The target was an acylphosphatase from Planctomycetota.

Target sequence: MQINNLYTINATFSGLVQGVGFRQSVLQIAQHFELKGRVKNLENGTVELIAEGYREKVDSFLKMVQNRFHNNITQLQVNVISSLGYVDYKIEY

Starting antibody Fv, numbered sequentially along each chain: VH: QVQLQQSGPGLVKPSQTLSLTCTVAGGSIDSVYAYWSWIRQPAGKGLEWIGRITSTEITNYNPSLKSRVTISVDTSKNQFSLRLSSVTAEDTAVYYCARNNVVNNENYYGMDVWGKGTTVTVSS VL: AIRMTQSPSSLSASVGDRVTITCQASQDIRSYLNWYQQKPGKAPKLLIYVASNLQTGVPSRFSGSGFGTDFTFTISSLQPEDIATYYCQQFLSFPLTFGQGTKLEIK

Folding the sequences together gives this model.
Amino acid sequence: MQINNLYTINATFSGLVQGVGFRQSVLQIAQHFELKGRVKNLENGTVELIAEGYREKVDSFLKMVQNRFHNNITQLQVNVISSLGYVDYKIEY
Amino acid sequence: QVQLQQSGPGLVKPSQTLSLTCTVAGGSIDSVYAYWSWIRQPAGKGLEWIGRITSTEITNYNPSLKSRVTISVDTSKNQFSLRLSSVTAEDTAVYYCARNNVVNNENYYGMDVWGKGTTVTVSS
Amino acid sequence: AIRMTQSPSSLSASVGDRVTITCQASQDIRSYLNWYQQKPGKAPKLLIYVASNLQTGVPSRFSGSGFGTDFTFTISSLQPEDIATYYCQQFLSFPLTFGQGTKLEIK
């Protein structure tokens, strides 16, 4: 029996985070952890992502993104939200 | 409620190392959802960001201090620390630790919890 | 490093006055700016984040606005407990930097 450990976050990254390969790296890392969701650049210069999966995989994903872009991310905001029904991980424009 | 409790000596001799500790109460330092910062303020002057650390030991330092500063974290003691080597009178200041929480119900951006400050005087 | 310049460096105002403090960044920081209040002998307190958002528990007489390089902090009706030094702080890029502060007095 699978215990429902699904966990969905909306995360917004502030700093010098656009134009640095951020979204492509997020996609690759999310696929490695088999997460669902999307990542997009916002007009205010932030990058917003949604990530859904097992809690430990979502946490490991966030750690890896923060580690790779630690010199670019000055502020991170994370909200826990309900599932949005993503079936893959994608970049949205 | 998270509170930050500062400790460390208030008097340091020139050329020695300033060492301060900040203990997190009412929460865990081992979180992907927080940054732990040091800020200082010389008497009558403005605030200077020293640097920050994550629970996974990723640091960002002010380049003006980078050659002399080390920020470390000890998750087993729920503490993070500042070491500033080769101090001079110019390092006399009030030193603050602060938290930058990245998960909230209220959308915090910035340093939302501060320690009370430790006055450090560099003098012979 | 991004320099943050506040104006004025100090000011005196009467209770009930509208107070305006400005902060100018040396480069475009979009809306990545916070405002802190520091009362004498105390640690700073976050009042406004991301240029215009009021921190929970902060009275509605405080407000902020701006985008790019020019930012404004306003107290709509000054109260005696607002005696403090106010600092802007950018968070676009490292190192994080503060303005030099604006000391507010009642007269």
């Amino acid at each position: 029996m699978q215990i429902n450990n699904l966990y969905t976050i909306n995360a917004t990254f502030s700093g010098l985070v656009q134009g640095v390969g951020f979204r492509q790296s997020v996609l690759q890392i999310a696929q490695h952890f088999e997460l669902k969701g999307r990542v997009k650049n916002l007009e205010n210069g932030t990058v917003e992502l949604i990530a859904e999966g097992y809690r430990e995989k979502v946490d490991s994903f966030l750690k890896m993104v923060q580690n790779r872009f630690h010199n670019n991310i000055t502020q991170l905001q994370v909200n826990v939200i309900s599932s949005l029904g993503y079936v893959d991980y994608k970049i949205e424009y | 409620q998270v509170q930050l409790q500062q400790s460390g000596p208030g008097l340091v001799k020139p050329s020695q190392t300033l060492s301060l500790t900040c203990t997190v109460a009412g929460g865990s330092i081992d979180s992907v959802y927080a940054y732990w910062s040091w800020i200082r303020q010389p008497a009558g002057k403005g605030l200077e960001w020293i640097g920050r650390i994550t629970s996974t030991e990723i640091t960002n330092y002010n380049p003006s201090l980078k050659s002399r500063v080390t920020i470390s974290v000890d998750t087993s003691k729920n503490q993070f620390s500042l070491r500033l080597s080769s101090v001079t009178a110019e390092d006399t200041a009030v030193y603050y630790c602060a938290r930058n929480n990245v998960v909230n119900n209220e959308n915090y951006y910035g340093m939302d919890v501060w320690g009370k400050g430790t006055t450090v005087t560099v003098s012979s | 490093a991004i320099r943050m310049t506040q104006s004025p460096s100090s000011l005196s105002a009467s209770v009930g006055d509208r107070v305006t403090i400005t902060c100018q960044a040396s480069q475009d920081i979009r809306s990545y700016l916070n405002w802190y209040q520091q009362k004498p002998g105390k640690a700073p307190k976050l009042l406004i984040y991301v240029a215009s958002n009021l921190q929970t528990g902060v009275p509605s007489r405080f407000s902020g606005s701006g985008f790019g390089t020019d930012f404004t902090f306003t107290i709509s009706s000054l109260q005696p407990e607002d005696i403090a030094t106010y600092y802007c702080q950018q968070f676009l890029s490292f190192p994080l930097t503060f303005g030099q502060g604006t000391k507010l007095e009642i007269k």

All structures and changes in binding described here were predicted by computer, and none was measured experimentally.

The first round combined heavy-chain N100D with light-chain F91L. N100, in CDR-H3, hydrogen-bonded to target Q75, while F91, in CDR-L3, lay against target S14 and Q75 and bonded to T74 through its backbone. The variant was a far poorer predicted binder and could not be placed reliably, so the starting sequence remained the working design. A new charge and a lost ring, both beside Q75, may each have contributed.

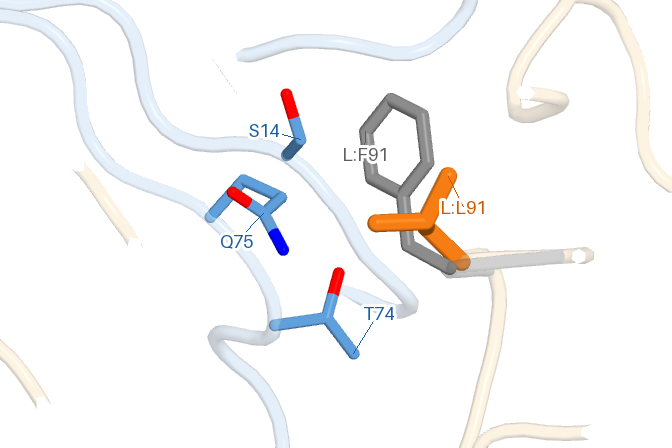
Light-chain F91L near target S14, T74 and Q75, with the old side chain gray, the new one orange and target residues blue. Each close-up shows one of several predicted models, with close polar atoms joined by dashes; the discussion ignores those that don't recur across predictions.

Heavy-chain N105T altered a CDR-H3 residue that had no lasting contact with the target. The result was a comparable predicted binder, and the edit was not kept. Threonine found no steady partner either.

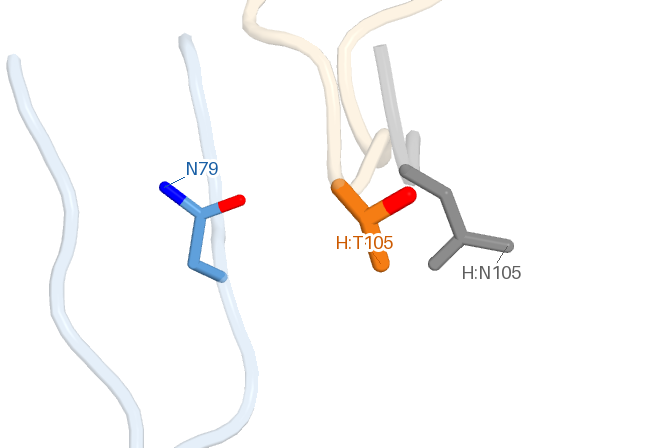
Heavy-chain N105T near target N79.

Next came heavy-chain V32D and Y109H. V32, in CDR-H1, rested on K63 of the target helix and made a backbone hydrogen bond to Q66; Y109, in CDR-H3, covered target Q75 and Q77. This pair gave a much poorer predicted binder and was dropped. No dependable complex emerged. Burying aspartate in place of valine could be costly even near a lysine, though the histidine's part was not separable.

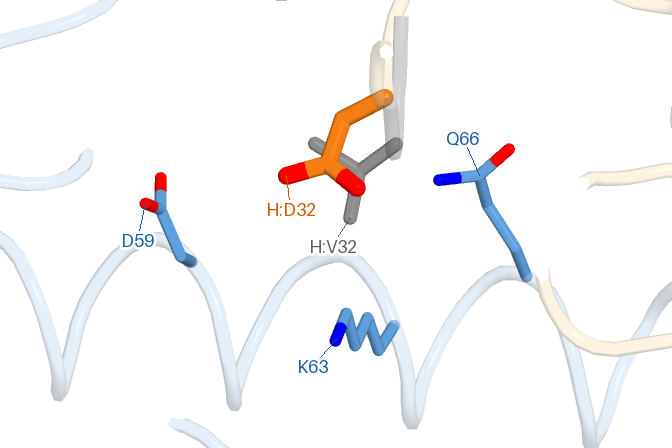
Heavy-chain V32D, laid onto the earlier pose, with target D59, K63 and Q66.

Heavy-chain T54F and V102A followed. T54, in CDR-H2, made no steady target contact, whereas V102, in CDR-H3, touched target L76 and paired backbone to backbone with V78. The variant, a better predicted binder, became the working design. F54 lay against target K63 and Q66, and A102 kept the old contacts while adding Q77. New hydrogen bonds also joined heavy-chain R52 to the target H70 backbone and heavy-chain Y109 to Q77, and heavy-chain T56 reached N67. The ring probably covered the aliphatic stretches of the helix side chains, while backbone pairing needed no valine, but neither edit was tested alone.

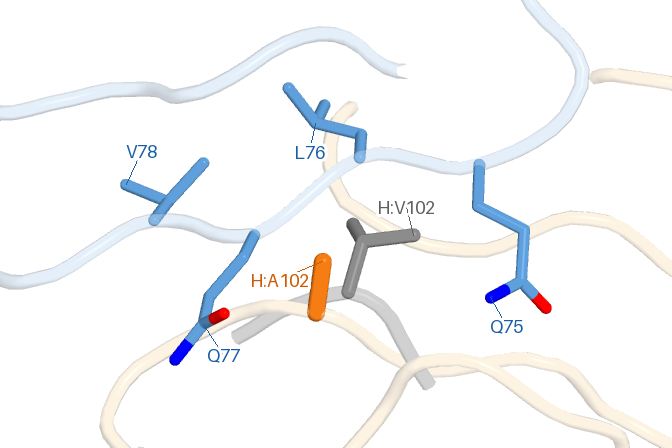
Heavy-chain V102A with target Q75, L76, Q77 and V78.

The fifth round paired heavy-chain R52E with light-chain L92I. R52, in CDR-H2, hydrogen-bonded to the backbone of target H70, I73 and T74, and L92, in CDR-L3, leaned on target L16. A far poorer predicted binder resulted, and both edits were discarded. The binding geometry became uncertain. Arginine can donate hydrogen bonds to backbone carbonyls and glutamate cannot, which made the charge reversal the likelier cause.

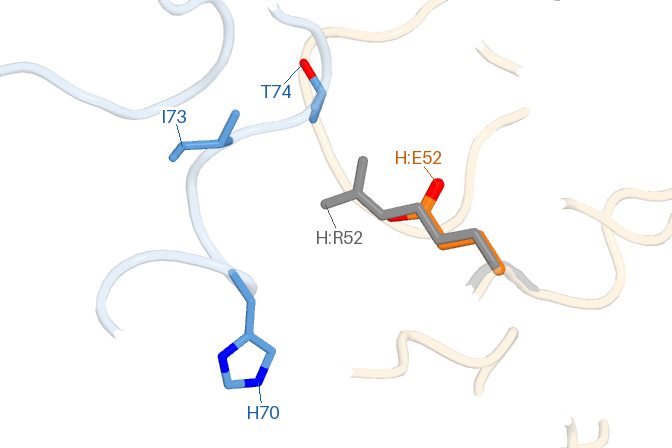
Heavy-chain R52E, laid onto the earlier pose, with target H70, I73 and T74.

Light-chain Y32N was tried alone, replacing a CDR-L1 ring that sat against target G15 and T46. It made a better predicted binder and was carried forward. Asparagine only grazed target S14, while heavy-chain A102 lost its contact with Q77 and heavy-chain Y109 its contact with Q75. These losses did not explain the gain; perhaps tyrosine had been too bulky for this edge of the site.

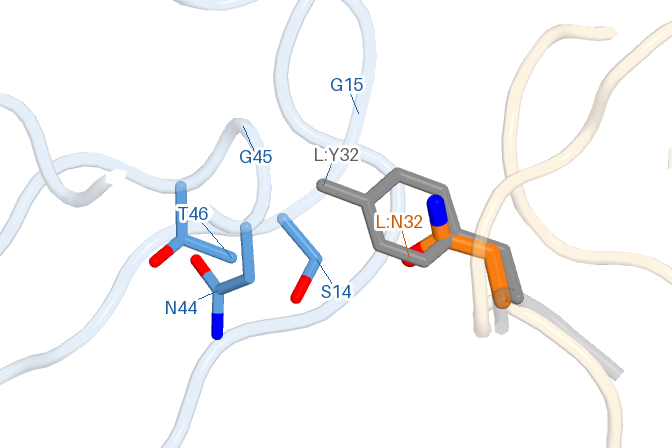
Light-chain Y32N with target S14, G15, N44, G45 and T46.

Heavy-chain V103F and Y109A redistributed bulk within CDR-H3. V103 had only brushed target V78, and Y109 lay on Q77. Together they produced a better predicted binder, which took over as the working design. F103 reached target V80 and A109 made no steady contact, while heavy-chain N105 now met N79 and hydrogen-bonded to the V80 backbone. The loop seemed to engage more of the target strand, whether through the added ring, the removed one or both.

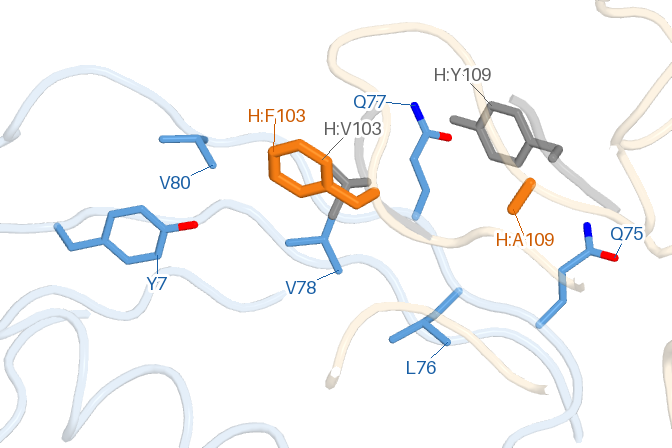
Heavy-chain Y109A and V103F with target Y7, Q75, L76, Q77, V78 and V80.

Heavy-chain Y33F and Y108F each removed a hydroxyl. Y33, in CDR-H1, hydrogen-bonded to target Y7 and nestled against L62 and V78; Y108, in CDR-H3, had no regular partner. The variant was neither a better nor a poorer predicted binder, and the working design stood. F33 retained only V78, and F108 still made no steady contact. The bond to Y7 was apparently dispensable while a ring remained.

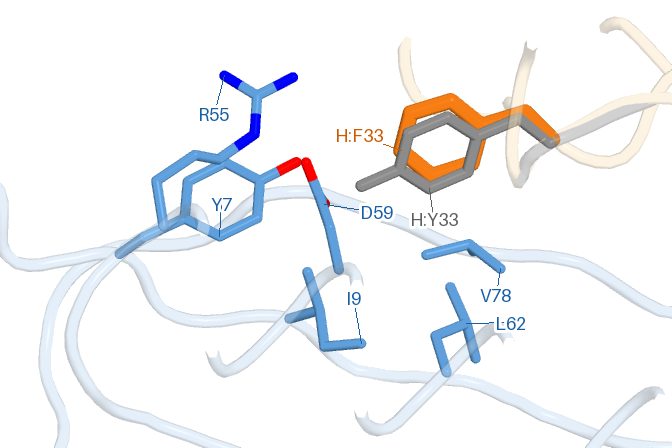
Heavy-chain Y33F with target Y7, I9, R55, D59, L62 and V78.

The ninth round introduced heavy-chain R52H and light-chain F91R. R52 still held the backbone of target H70, I73 and T74, and F91 still lay over S14 and Q75. The pair was rejected as a far poorer predicted binder. H52 lost steady contact with the target, and heavy-chain Y35, F54 and T56 lost some packing against the helix. R91 kept its T74 and Q75 contacts and hydrogen-bonded to S14, and heavy-chain N100 regained its bond to Q75. Histidine was probably too short to replace arginine, although losing the light-chain ring may also have mattered.

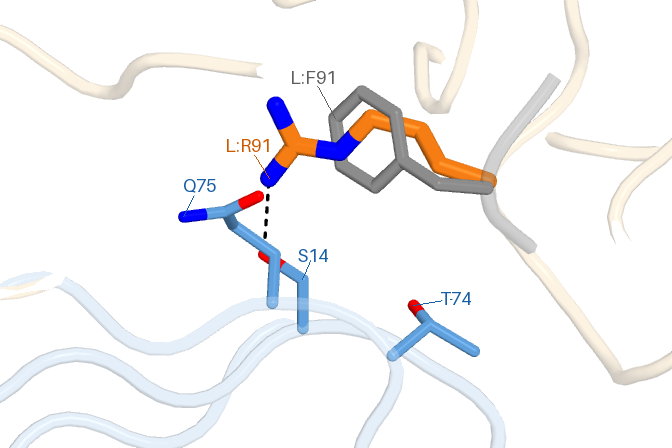
Light-chain F91R with target S14, T74 and Q75.

Leucine was then placed at two sites, through heavy-chain N60L and G110L. N60, in CDR-H2, hydrogen-bonded to target N71 and the H70 backbone, while G110, in CDR-H3, scarcely met Q75. This was a much poorer predicted binder and was not retained. L60 touched H70 without hydrogen bonding, and L110 found no partner. Heavy-chain R52 lost its bond to T74, and heavy-chain N105 let go of N79 and V80. Lost polar bonds or a CDR-H3 distorted by replacing glycine could account for the decline.

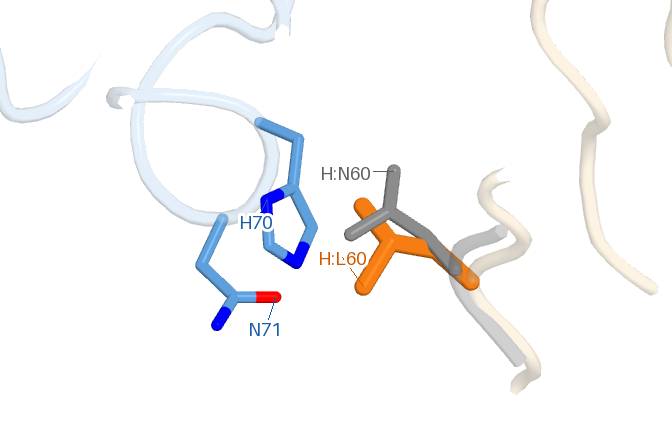
Heavy-chain N60L with target H70 and N71.

Heavy-chain N60S came with light-chain F94L. Alongside the N60 bonds to target H70 and N71, F94 in CDR-L3 covered N71, I73 and T74. The outcome was a poorer predicted binder, leaving the working design unchanged. S60 bonded only to N71, and L94 no longer reached I73. Heavy-chain S55 gained a bond to K63, but heavy-chain T56 lost its K63 contact and N67 bond. Both smaller side chains seemed to fit the end of the helix less completely.

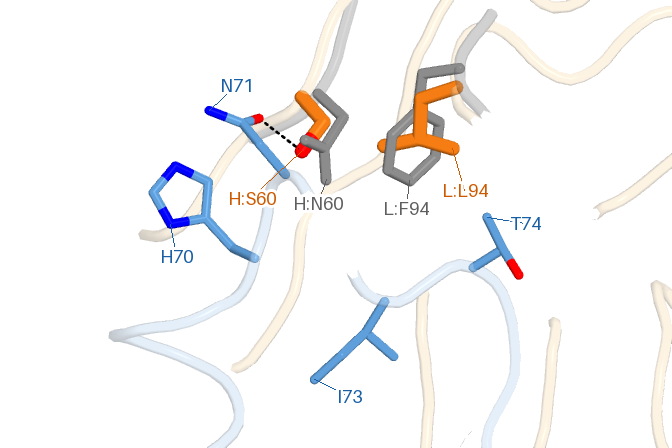
Light-chain F94L and heavy-chain N60S with target H70, N71, I73 and T74.

In round twelve, heavy-chain T56S accompanied light-chain F91I. T56, in CDR-H2, touched target K63 and hydrogen-bonded to N67; F91 contacted S14, T74 and Q75. The variant proved a poorer predicted binder and was set aside. S56 had no stable contact, and I91 kept T74 and Q75 but lost S14. New contacts from light-chain R30 to N44 and light-chain N32 to G15 evidently did not make up for the missing methyl group, the missing ring or both.

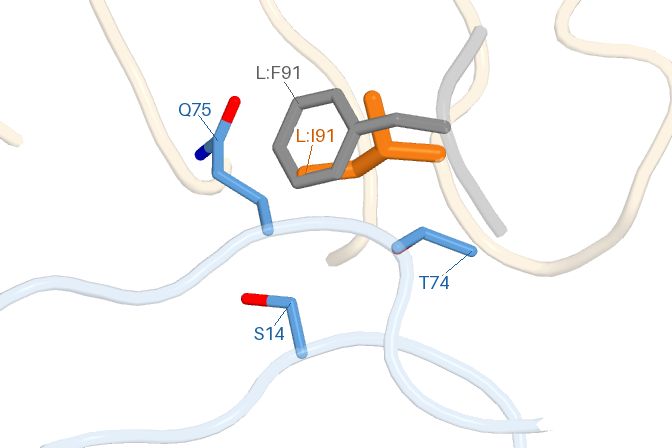
Light-chain F91I with target S14, T74 and Q75.

Heavy-chain E106N removed a charge from a CDR-H3 position with no persistent target contact. It yielded an essentially equivalent predicted binder and was not adopted. Asparagine also stayed clear of the target, suggesting that the charge mattered little.

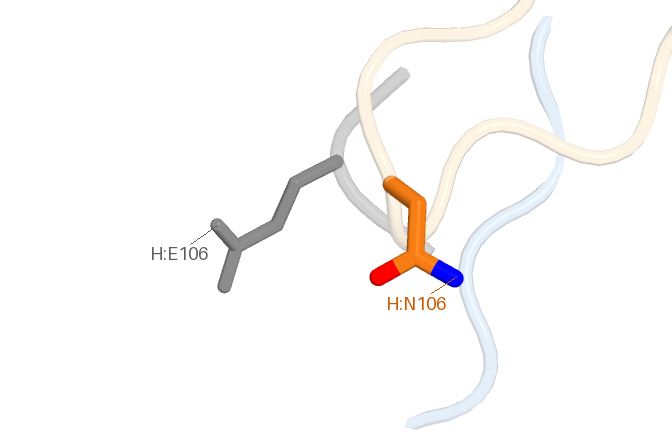
Heavy-chain E106N, with the old binder laid onto the new pose and no target residue close enough to draw.

Light-chain F91N, made alone, exchanged the ring over target S14 and Q75 for a small amide. A poorer predicted binder came of it, so phenylalanine stayed. N91 preserved the backbone bond to T74 and added a hydrogen bond to Q75, but lost S14. The broad aromatic surface appeared to be worth more here than an extra polar bond.

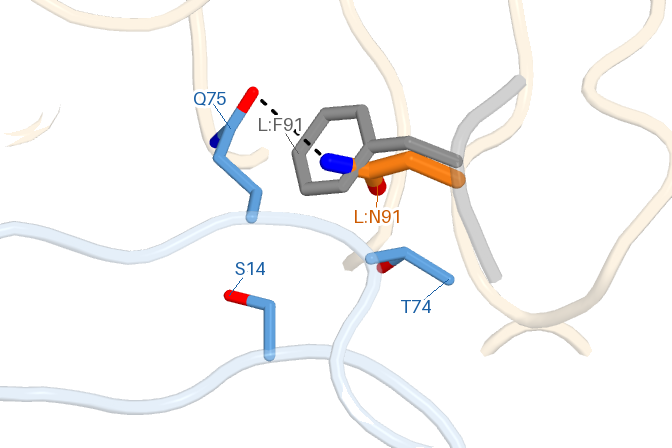
Light-chain F91N with target S14, T74 and Q75.

Light-chain F91L returned, now with light-chain L92Y. F91 spanned target S14 and Q75, and its neighbor L92 touched L16. This too was a poorer predicted binder and was not kept. Y92 reached G15 as well as L16, but L91 lost S14, and heavy-chain Y35 no longer pressed against Q66. The result fitted a preference for phenylalanine at 91, leaving the tyrosine's own effect unresolved.

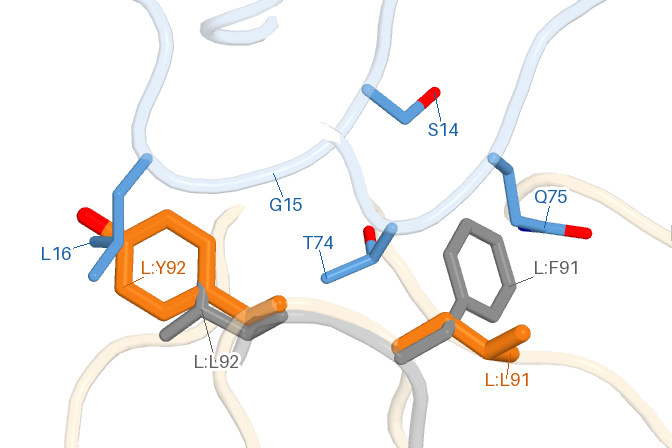
Light-chain F91L and L92Y with target S14, G15, L16, T74 and Q75.

Heavy-chain Y33D and F103V replaced two rings, Y33 beside target Y7, L62 and V78, and F103 against V80. They gave a far poorer predicted binder and were abandoned. The complex could not be modelled with confidence. Since earlier designs had tolerated valine at 103, aspartate against the nonpolar L62 and V78 was the more probable cause.

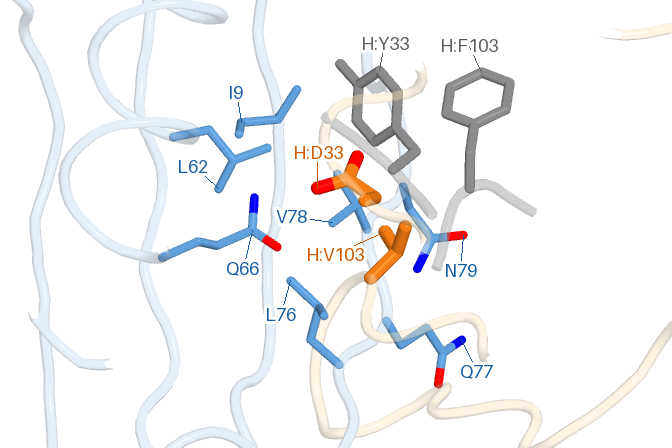
Heavy-chain Y33D and F103V, laid onto the earlier pose, with target I9, L62, Q66, L76, Q77, V78 and N79.

The best design was the one from round seven, carrying heavy-chain T54F, V102A, V103F and Y109A and light-chain Y32N. It was a far better predicted binder than the starting antibody, with a confidently modelled interface.

Final sequence: VH: QVQLQQSGPGLVKPSQTLSLTCTVAGGSIDSVYAYWSWIRQPAGKGLEWIGRIFSTEITNYNPSLKSRVTISVDTSKNQFSLRLSSVTAEDTAVYYCARNNAFNNENYAGMDVWGKGTTVTVSS VL: AIRMTQSPSSLSASVGDRVTITCQASQDIRSNLNWYQQKPGKAPKLLIYVASNLQTGVPSRFSGSGFGTDFTFTISSLQPEDIATYYCQQFLSFPLTFGQGTKLEIK

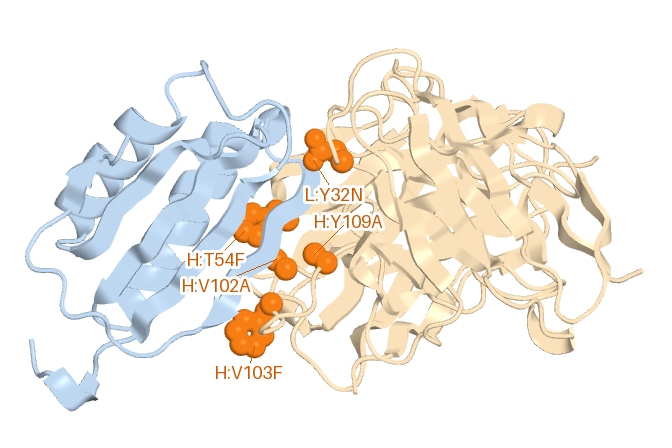
The final complex, with the target pale blue, the binder pale orange and side chains that differ from the start as orange spheres.

The predictions favored a binder that gripped both the target helix from L62 to N71 and the strand from T74 to V80. Along the helix, they favored a ring at heavy-chain 33 by L62 and V78, phenylalanine at heavy-chain 54 over K63 and Q66, and retention of heavy-chain V32 and T56. At the end of the helix, heavy-chain R52 and N60 supplied hydrogen bonds to the target backbone, with light-chain F94 alongside. Along the strand, the favored CDR-H3 paired backbone to backbone with V78, with alanine at heavy-chain 102 and 109 and phenylalanine at 103 reaching V80. Most of these preferences came from paired edits.

The clearest single-edit evidence favored phenylalanine over asparagine at light-chain 91, across S14 and Q75, and asparagine over tyrosine at light-chain 32. The predictions argued against variants that put acidic residues at heavy-chain 32, 33, 52 or 100, shortened heavy-chain R52 or N60, or combined leucines at heavy-chain 60 and 110. Conservative edits to residues out of contact with the target brought no predicted benefit.